Target, a GST N-terminal domain-containing protein from Saprolegniaceae (possibly one domain of it): MTFPTLKLTYFDMTGRAELVRLALHAGGIPFEDERLTREQFGAVKPTLPFKQVPTLTVDGVVMAQSHAMARYAGRLSGLYPTEALEAFRVDELLAASDDTLAKLMPSFREQDPAKPAHA

Starting binder, a nanobody numbered sequentially along its chain: QVQLVETGGGLVQPGGSLRLSCAASGFTFHLSGMGWARQVPGKGLEWVSYIYRSGYAFYQDSVKGRFTISRDNAKSTVYLQMNSLKPEDTAVYYCATPKTYTSTSRESYSWGQGTQVTVSS

Backbone model:
């Protein structure tokens, strides 16, 4: 591979992918923003690490879990700190963003059976 | 307006070294990633290396261990140190920085004018 490629795969919606899109954008990291139709998702679902989206394909390797993707983007850009307490504060905000989304969109969570299992 | 100016190309014998520089202006350099690509004669444009804002770097397999990308944020400059040069490294080398983040196509980058590197005995 001559250049590391990043491809974020999700539906044509904000949802769980928006955190990752924002992290990549704030980090100044180019990525392919792949937006699947429901039919396209059904076709690729069996090959995915957790049979869920979003995924981040890193140089051809499909990776999962939106918080892990956001932290990876942060490490590439220097936005994710190396000092233990500062890193803890970032992890706290990531966890809080899930809590906030769950409170603001309870019907969305109930209607999304593919919701990823993460902290 | 984004401007990228490459320097440091030239003629060198196999096994030699060159250091390319890319002076950048017109954007917030320390917030952007920077890359080097090369146009090999008779071939398409190919990526050589990319450095993220943190200093984390990637290299194409054919140059790993021989080339080193680096950046100096105070000077808004990215470098490519090229050691153990081979004839197949002969190309026009271009510096690049992203202008959009929704694609990795050639059009999603701003490009310099290029600098010729020729490796020949």
């Amino acid at each position: 591979m001559t250049f590391p490629t990043l491809k974020l795969t999700y539906f044509d919606m904000t949802g769980r992918a928006e955190l990752v899109r924002l992290a990549l954008h704030a980090g100044g990291i180019p990525f392919e923003d792949e937006r699947l139709t429901r039919e396209q998702f059904g076709a690729v679902k069996p090959t995915l690490p957790f049979k869920q989206v979003p995924t981040l394909t890193v140089d051809g390797v499909v990776m999962a879990q939106s918080h892990a993707m956001a932290r990876y983007a942060g490490r590439l850009s220097g936005l994710y700190p190396t000092e233990a307490l500062e890193a803890f504060r970032v992890d706290e905000l990531l966890a809080a963003s899930d809590d906030t989304l769950a409170k603001l969109m309870p019907s969305f969570r109930e209607q999304d059976p593919a919701k990823p299992a993460h902290a | 307006q984004v401007q990228l100016v490459e320097t440091g190309g030239g003629l060198v014998q196999p096994g030699g070294s060159l250091r390319l520089s890319c002076a950048a202006s017109g954007f917030t350099f320390h917030l952007s990633g920077m890359g080097w690509a090369r146009q090999v004669p008779g071939k398409g444009l190919e990526w050589v290396s990319y450095i993220y804002r943190s200093g984390y770097a990637f290299y194409q397999d054919s140059v790993k261990g021989r080339f080193t990308i680096s950046r100096d944020n105070a000077k808004s400059t990215v470098y490519l140190q090229m050691n153990s040069l081979k004839p197949e490294d002969t190309a026009v080398y271009y510096c690049a920085t992203p202008k959009t983040y929704t694609s990795t196509s050639r059009e999603s980058y701003s490009w310099g004018q290029g600098t010729q590197v020729t490796v020949s005995s």

The target site spans the N-terminal loop (M1 to T5), a helix end, loop and strand (H25 to D33), D59, and L76 to L79. All structures here are models, so read every effect on binding as a prediction. Each trial mutates the parent, the best binder so far, which is replaced only when a variant outperforms it.

Q: Is the variant with F to Q at position 58 and R to P at position 106 predicted to bind worse than the starting design?

A: No, better, and it becomes the parent. The starting design has no reliable placement on the target, whereas this variant docks with Q58 against target F3. P106, in CDR3, makes no lasting contact, though proline may stiffen the loop. Neither mutation can be credited alone.

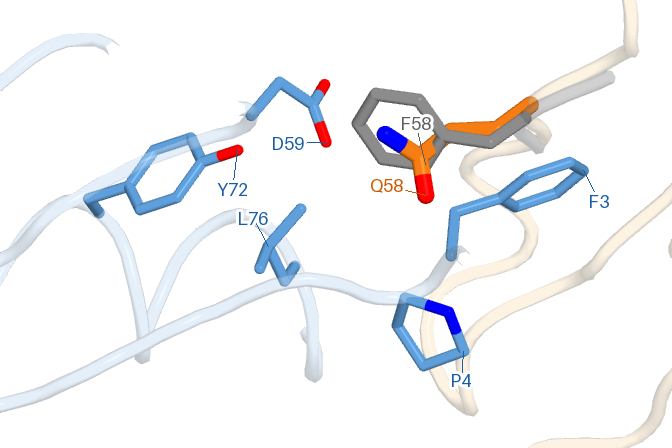
F to Q at position 58 near target F3 and P4, with the old side chain gray, the new one orange and target residues blue. Here and below, any dashes link polar atoms that lie close in one sampled model; the text counts only contacts that most of the models share.

Q: Is predicted binding enhanced by Y to R at position 52?

A: No, greatly diminished. The parent's Y52, in CDR2, rests against target P4, I29 and L76, and with arginine the binder cannot be placed reliably. A charged side chain probably suits this nonpolar patch poorly.

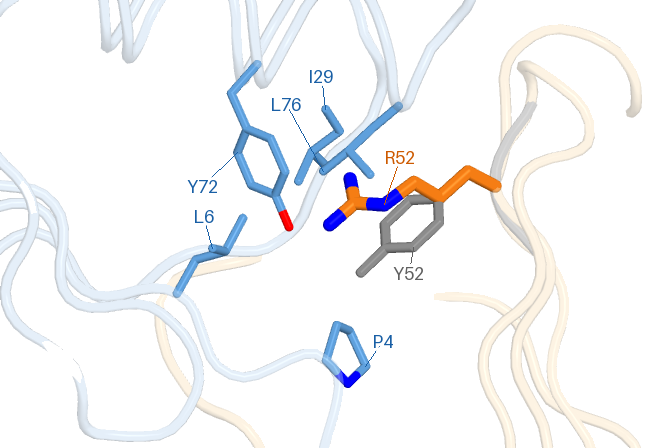
Y to R at position 52, overlaid on the parent's pose, near target P4, I29 and L76.

Q: Should I expect G to D at position 33, with S to A at position 103, to boost binding?

A: No, expect a steep decline. In the parent, G33 grazes target G28 and S103 forms a backbone hydrogen bond with target F31. The variant has no dependable pose. Alanine could still make that bond, which casts suspicion on the new charge, but the mutations are not separated.

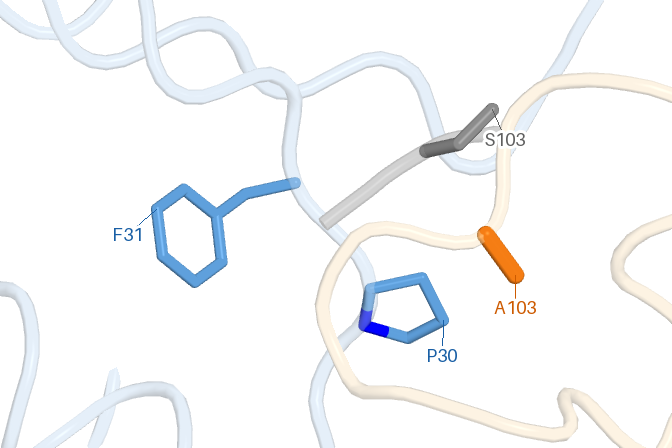
S to A at position 103, overlaid on the parent's pose, beside target P30 and F31.

Q: Does the modeled binder bind better with Y to G at position 52 and Y to E at position 101?

A: No, far worse, with no clear docking. Y52 covers target P4, I29 and L76, while Y101 lies along target G28, I29 and P30 and pairs backbones with F31. Removing both rings probably strips away much of the nonpolar packing.

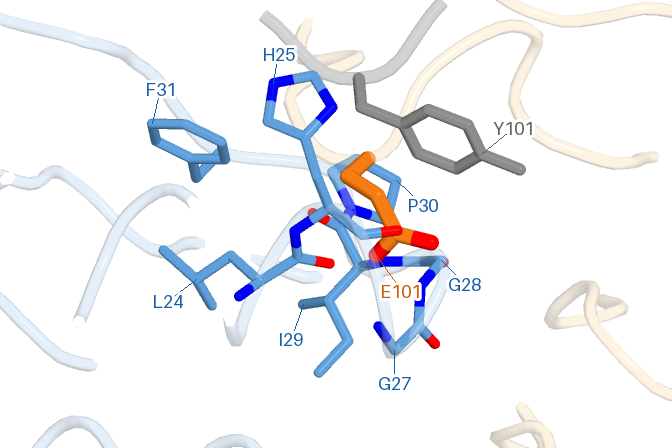
Y to E at position 101, overlaid on the parent's pose, near target G28 to F31.

Q: Where does Y to F at position 59 stand relative to the parent in predicted binding?

A: About level, so the parent stays. Either ring only brushes target F3, suggesting that the hydroxyl contributes little.

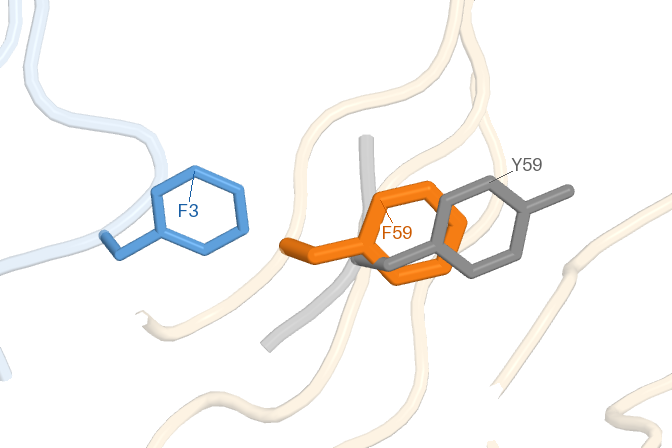
Y to F at position 59 beside target F3.

Q: Does Y to W at position 52 make this a weaker binder in the models?

A: Yes, much weaker. Tyrosine's fit against target P4, I29 and L76 gives way to an uncertain pose. Tryptophan is also aromatic, so shape seems to matter as well as chemistry.

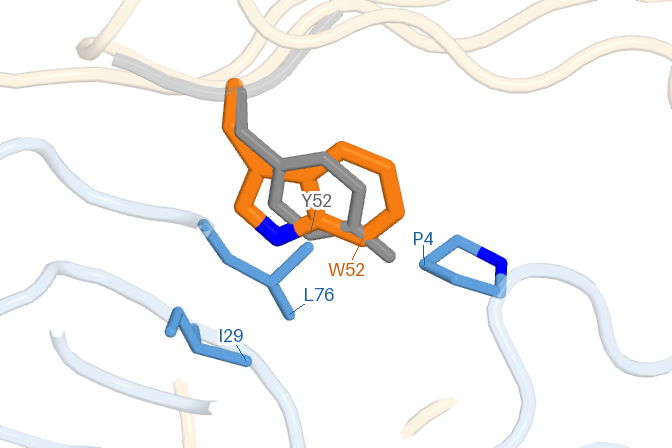
Y to W at position 52 near target P4, I29 and L76.

Q: Is the variant with Y to W at position 52 and R to S at position 53 predicted to bind worse than the parent?

A: Yes, far worse, and it docks unreliably. Beside Y52, the parent's R53 hydrogen-bonds to the backbone of target A26 and leans on G27 and S77. Tryptophan alone already unsettles the pose, so serine's effect is unknown.

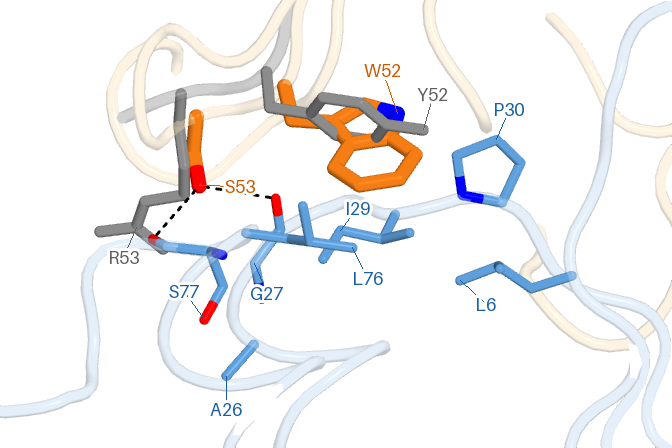
Y to W at position 52 and R to S at position 53 near target A26, I29, L76 and S77.

Q: Is predicted binding enhanced by R to H at position 53?

A: No, sharply diminished, with no convincing pose. Arginine reaches target A26 at a helix end, where exposed backbone carbonyls welcome positive hydrogen-bond donors. Histidine is shorter and mostly neutral, and probably cannot substitute.

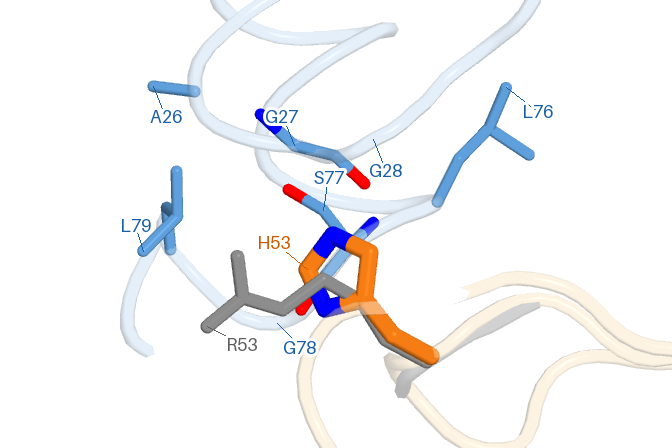
R to H at position 53, overlaid on the parent's pose, near target A26, G27 and S77.

Q: Should I expect Y to L at position 52, with Y to E at position 101, to boost binding?

A: No, expect a large decline. Both tyrosines contact target I29 in the parent, and without them the placement is uncertain. Leucine keeps position 52 nonpolar, but the accompanying glutamate prevents judging it alone.

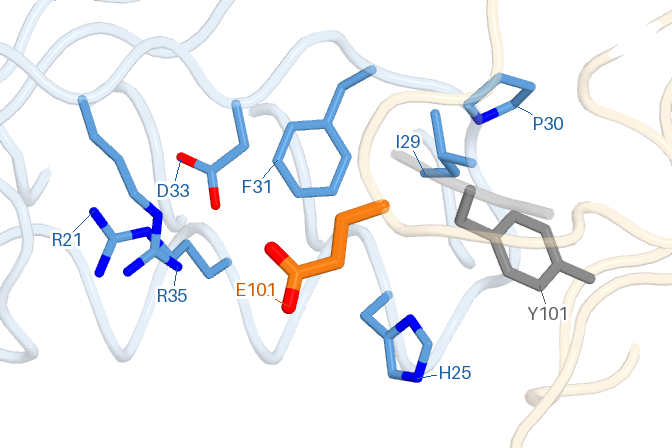
Y to E at position 101 near target H25, I29, P30 and F31.

Q: Does the modeled binder bind better with S to L at position 54 and Y to F at position 109?

A: No, much worse, without a settled pose. The parent's S54 hydrogen-bonds to the backbone of target R75 and L76 and sits against S77, while Y109 touches target P30. Leucine may crowd that close backbone approach, though the lost tyrosine hydroxyl could also matter.

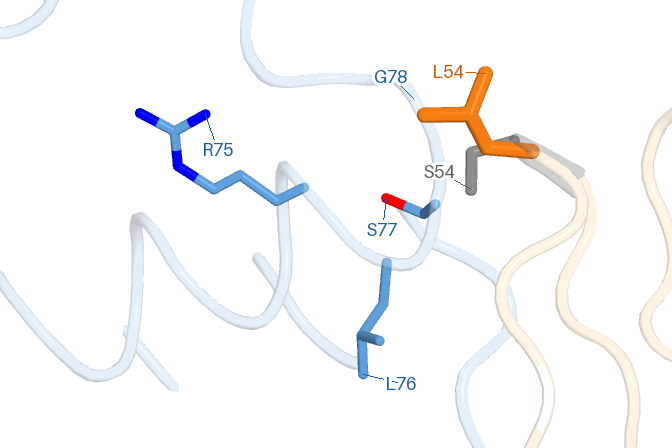
S to L at position 54 beside target R75, L76 and S77.

Q: Where does Y to D at position 50, with Y to T at position 52, stand in predicted binding?

A: Far behind the parent, with no trustworthy pose. The parent's Y50 covers target F3 and P4, adjoining the patch under Y52. Small polar residues probably cannot replace these broad rings against a nonpolar surface.

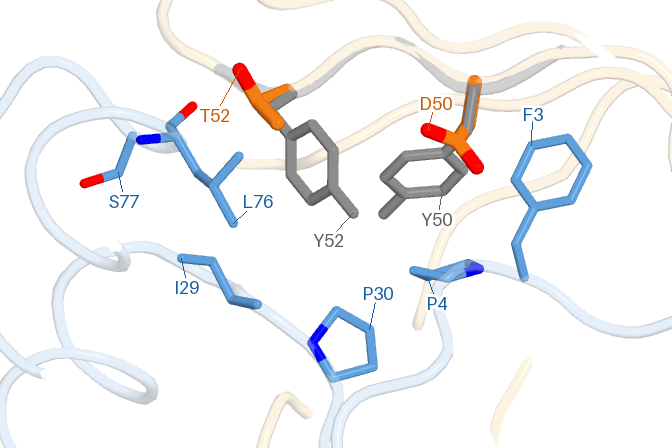
Y to D at position 50 and Y to T at position 52, overlaid on the parent's pose, near target F3, P4, I29 and L76.

Q: Does R to F at position 53 make this a weaker binder in the models?

A: Yes, far weaker, and the docking becomes uncertain. Phenylalanine offers bulk but cannot reproduce arginine's hydrogen bond to target A26. Together with the histidine result, this suggests a need for a long donor.

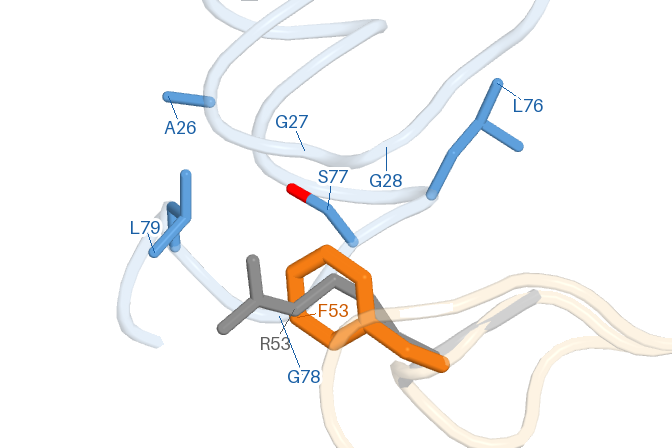
R to F at position 53, overlaid on the parent's pose, near target A26, G27 and S77.

Q: Is the variant with G to F at position 33 predicted to bind worse than the parent?

A: No, better, and it becomes the parent. Glycine at this CDR1 position only skims target G28, whereas phenylalanine presses against target P4 and P30, probably filling vacant nonpolar space. Binder T104 gains a backbone hydrogen bond to target E32, although Y52 loses target P4 and Q58 loses target F3.

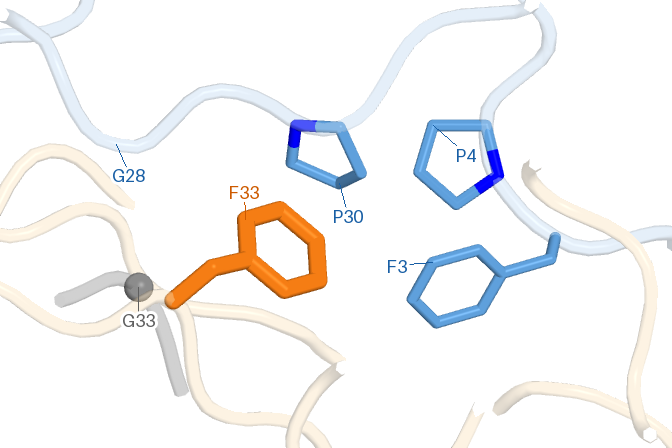
G to F at position 33 near target F3, P4, G28 and P30.

Q: Is predicted binding enhanced by S to G at position 54, A to S at 57, Q to R at 58 and T to P at 104?

A: Yes, greatly enhanced, and all four carry forward. R58 forms a salt bridge with target D59, where glutamine had no stable contact. G54 trades serine's hydrogen bond to target L76 for a backbone bond with S77. Position 57 stays out of steady contact. P104 keeps threonine's packing on target P30 but gives up F31 and the hydrogen bonds to E32.

Elsewhere, binder A96 gains target F3, T102 bonds to target H25, and S103 bonds to the backbone of target D33. Binder F33 loses target P4, and P98 loses target P30. The new polar contacts plausibly help, but no mutation is isolated.

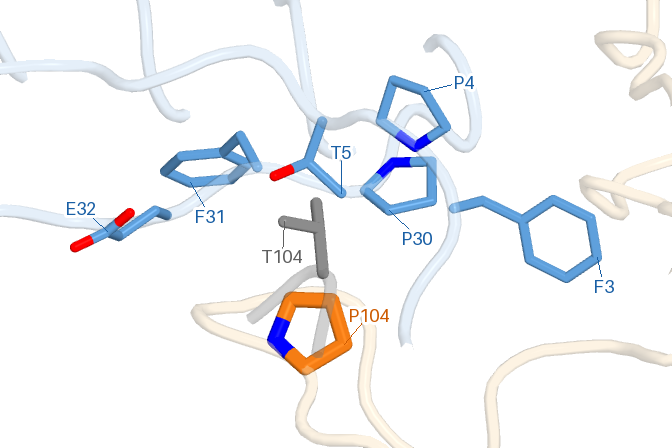
T to P at position 104 near target P30, F31 and E32.

Q: Should I expect G to A at position 35, with Y to W at position 101, to boost binding?

A: No, expect a major decline. W101 retains tyrosine's contacts with target G28 to F31, while A35 loses glycine's faint touch on target F3. The pose shifts, and binder F33, Y50 and A96 all lose target F3. Added bulk at either position may displace the binder.

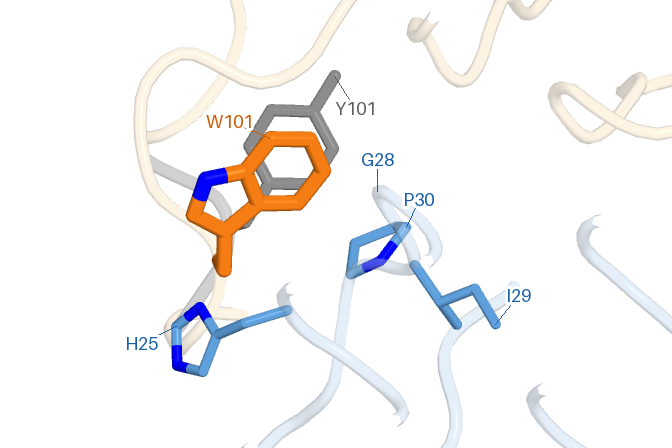
Y to W at position 101 beside target G28, I29 and P30.

Q: Does the modeled binder bind better with S to T at position 105 and P to M at position 106?

A: No, worse. In this parent, S105 brushes target T2 and P106 rests on target M1 and T2, but neither replacement holds a contact. Binder W47 also loses target P4, while A96 and Y109 lose target F3. Proline may shape CDR3 around the target's N-terminus, though threonine could share the blame.

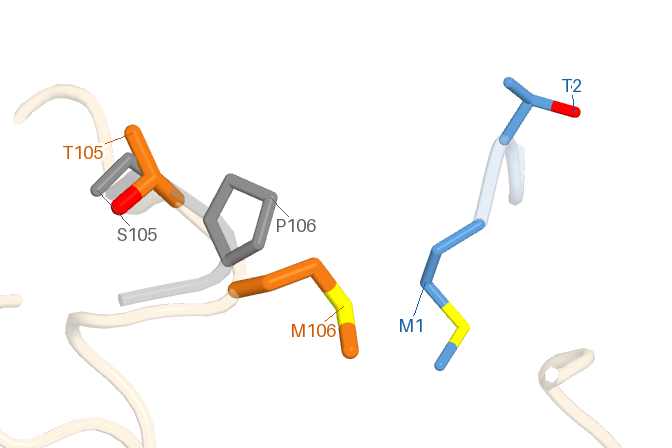
S to T at position 105 and P to M at position 106 beside target M1 and T2.

Q: Where does Y to A at position 56 stand relative to the parent in predicted binding?

A: Far behind. Alanine still touches target L76, so the local contact alone does not explain the drop. Binder F33 and A96 lose target F3, and T102 loses its bond to target H25, suggesting that the larger ring steadies the wider interface.

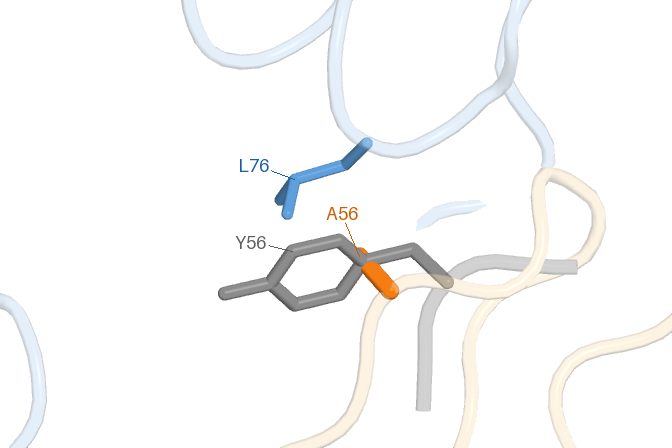
Y to A at position 56 beside target L76.

Q: Does F to G at position 33 make this a weaker binder in the models?

A: Yes, much weaker. The ring's packing against target F3 and P30 shrinks to a glancing contact with G28. Binder A96 loses target F3, and T102 and S103 lose their bonds to target H25 and D33. New contacts from binder W47, R58 and P98, to target M1, F3 and P30 respectively, do not compensate. The reversal supports a filling role for phenylalanine.

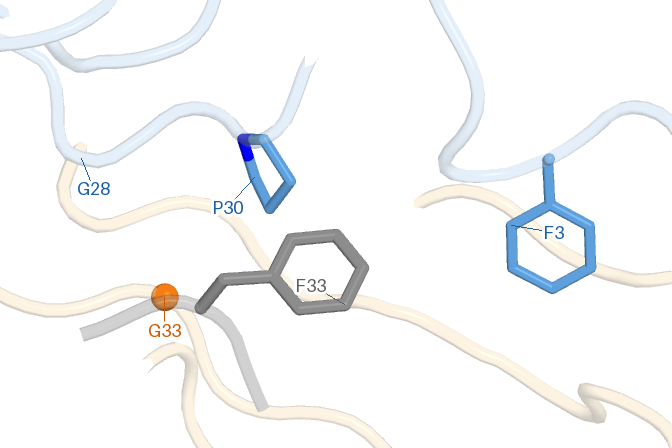
F to G at position 33 near target F3, G28 and P30.

The best design comes from the four-mutation trial and has a confidently modeled interface. It is predicted to bind far better than the start, from which it differs by F33, G54, S57, R58, P104 and P106.

Final sequence: QVQLVETGGGLVQPGGSLRLSCAASGFTFHLSFMGWARQVPGKGLEWVSYIYRGGYSRYQDSVKGRFTISRDNAKSTVYLQMNSLKPEDTAVYYCATPKTYTSPSPESYSWGQGTQVTVSS

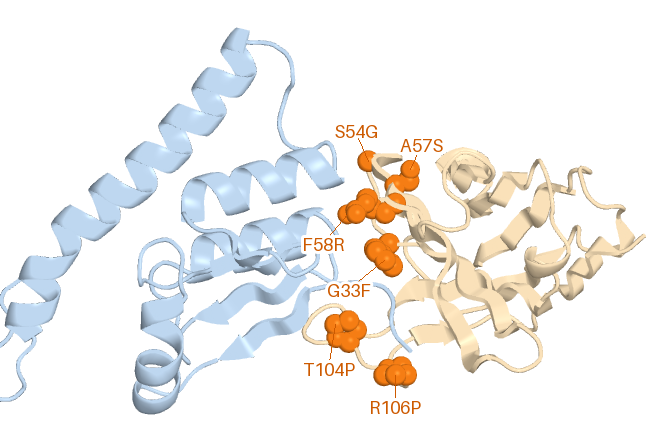
The final complex, with the target pale blue, the binder pale orange and side chains that differ from the start as orange spheres.

For this target, the predictions favor aromatic cover over its nonpolar surface: binder F33 on target F3 and P30, Y50 on F3 and P4, Y52 on I29 and L76, Y56 on L76, and Y101 along G28 to P30. Binder L45, W47, P106, Y109 and W111 add packing around the target's N-terminus.

Polar contacts complete the modeled interface. Binder R53 reaches the backbone of target A26, R58 pairs with target D59, and G54 bonds to target S77. Binder Y101 and S103 pair backbones with target F31, and T102 bonds to target H25. Single mutations give the firmest support to F33, Y52, R53 and Y56.

The predictions argue against replacing Y52, even with tryptophan, putting histidine or phenylalanine at 53, or shrinking 33 or 56. With less certainty, because these mutations come in pairs, they also disfavor acidic residues at 33, 50 or 101, added bulk at 35, 54 or 101, and losing the proline at 106.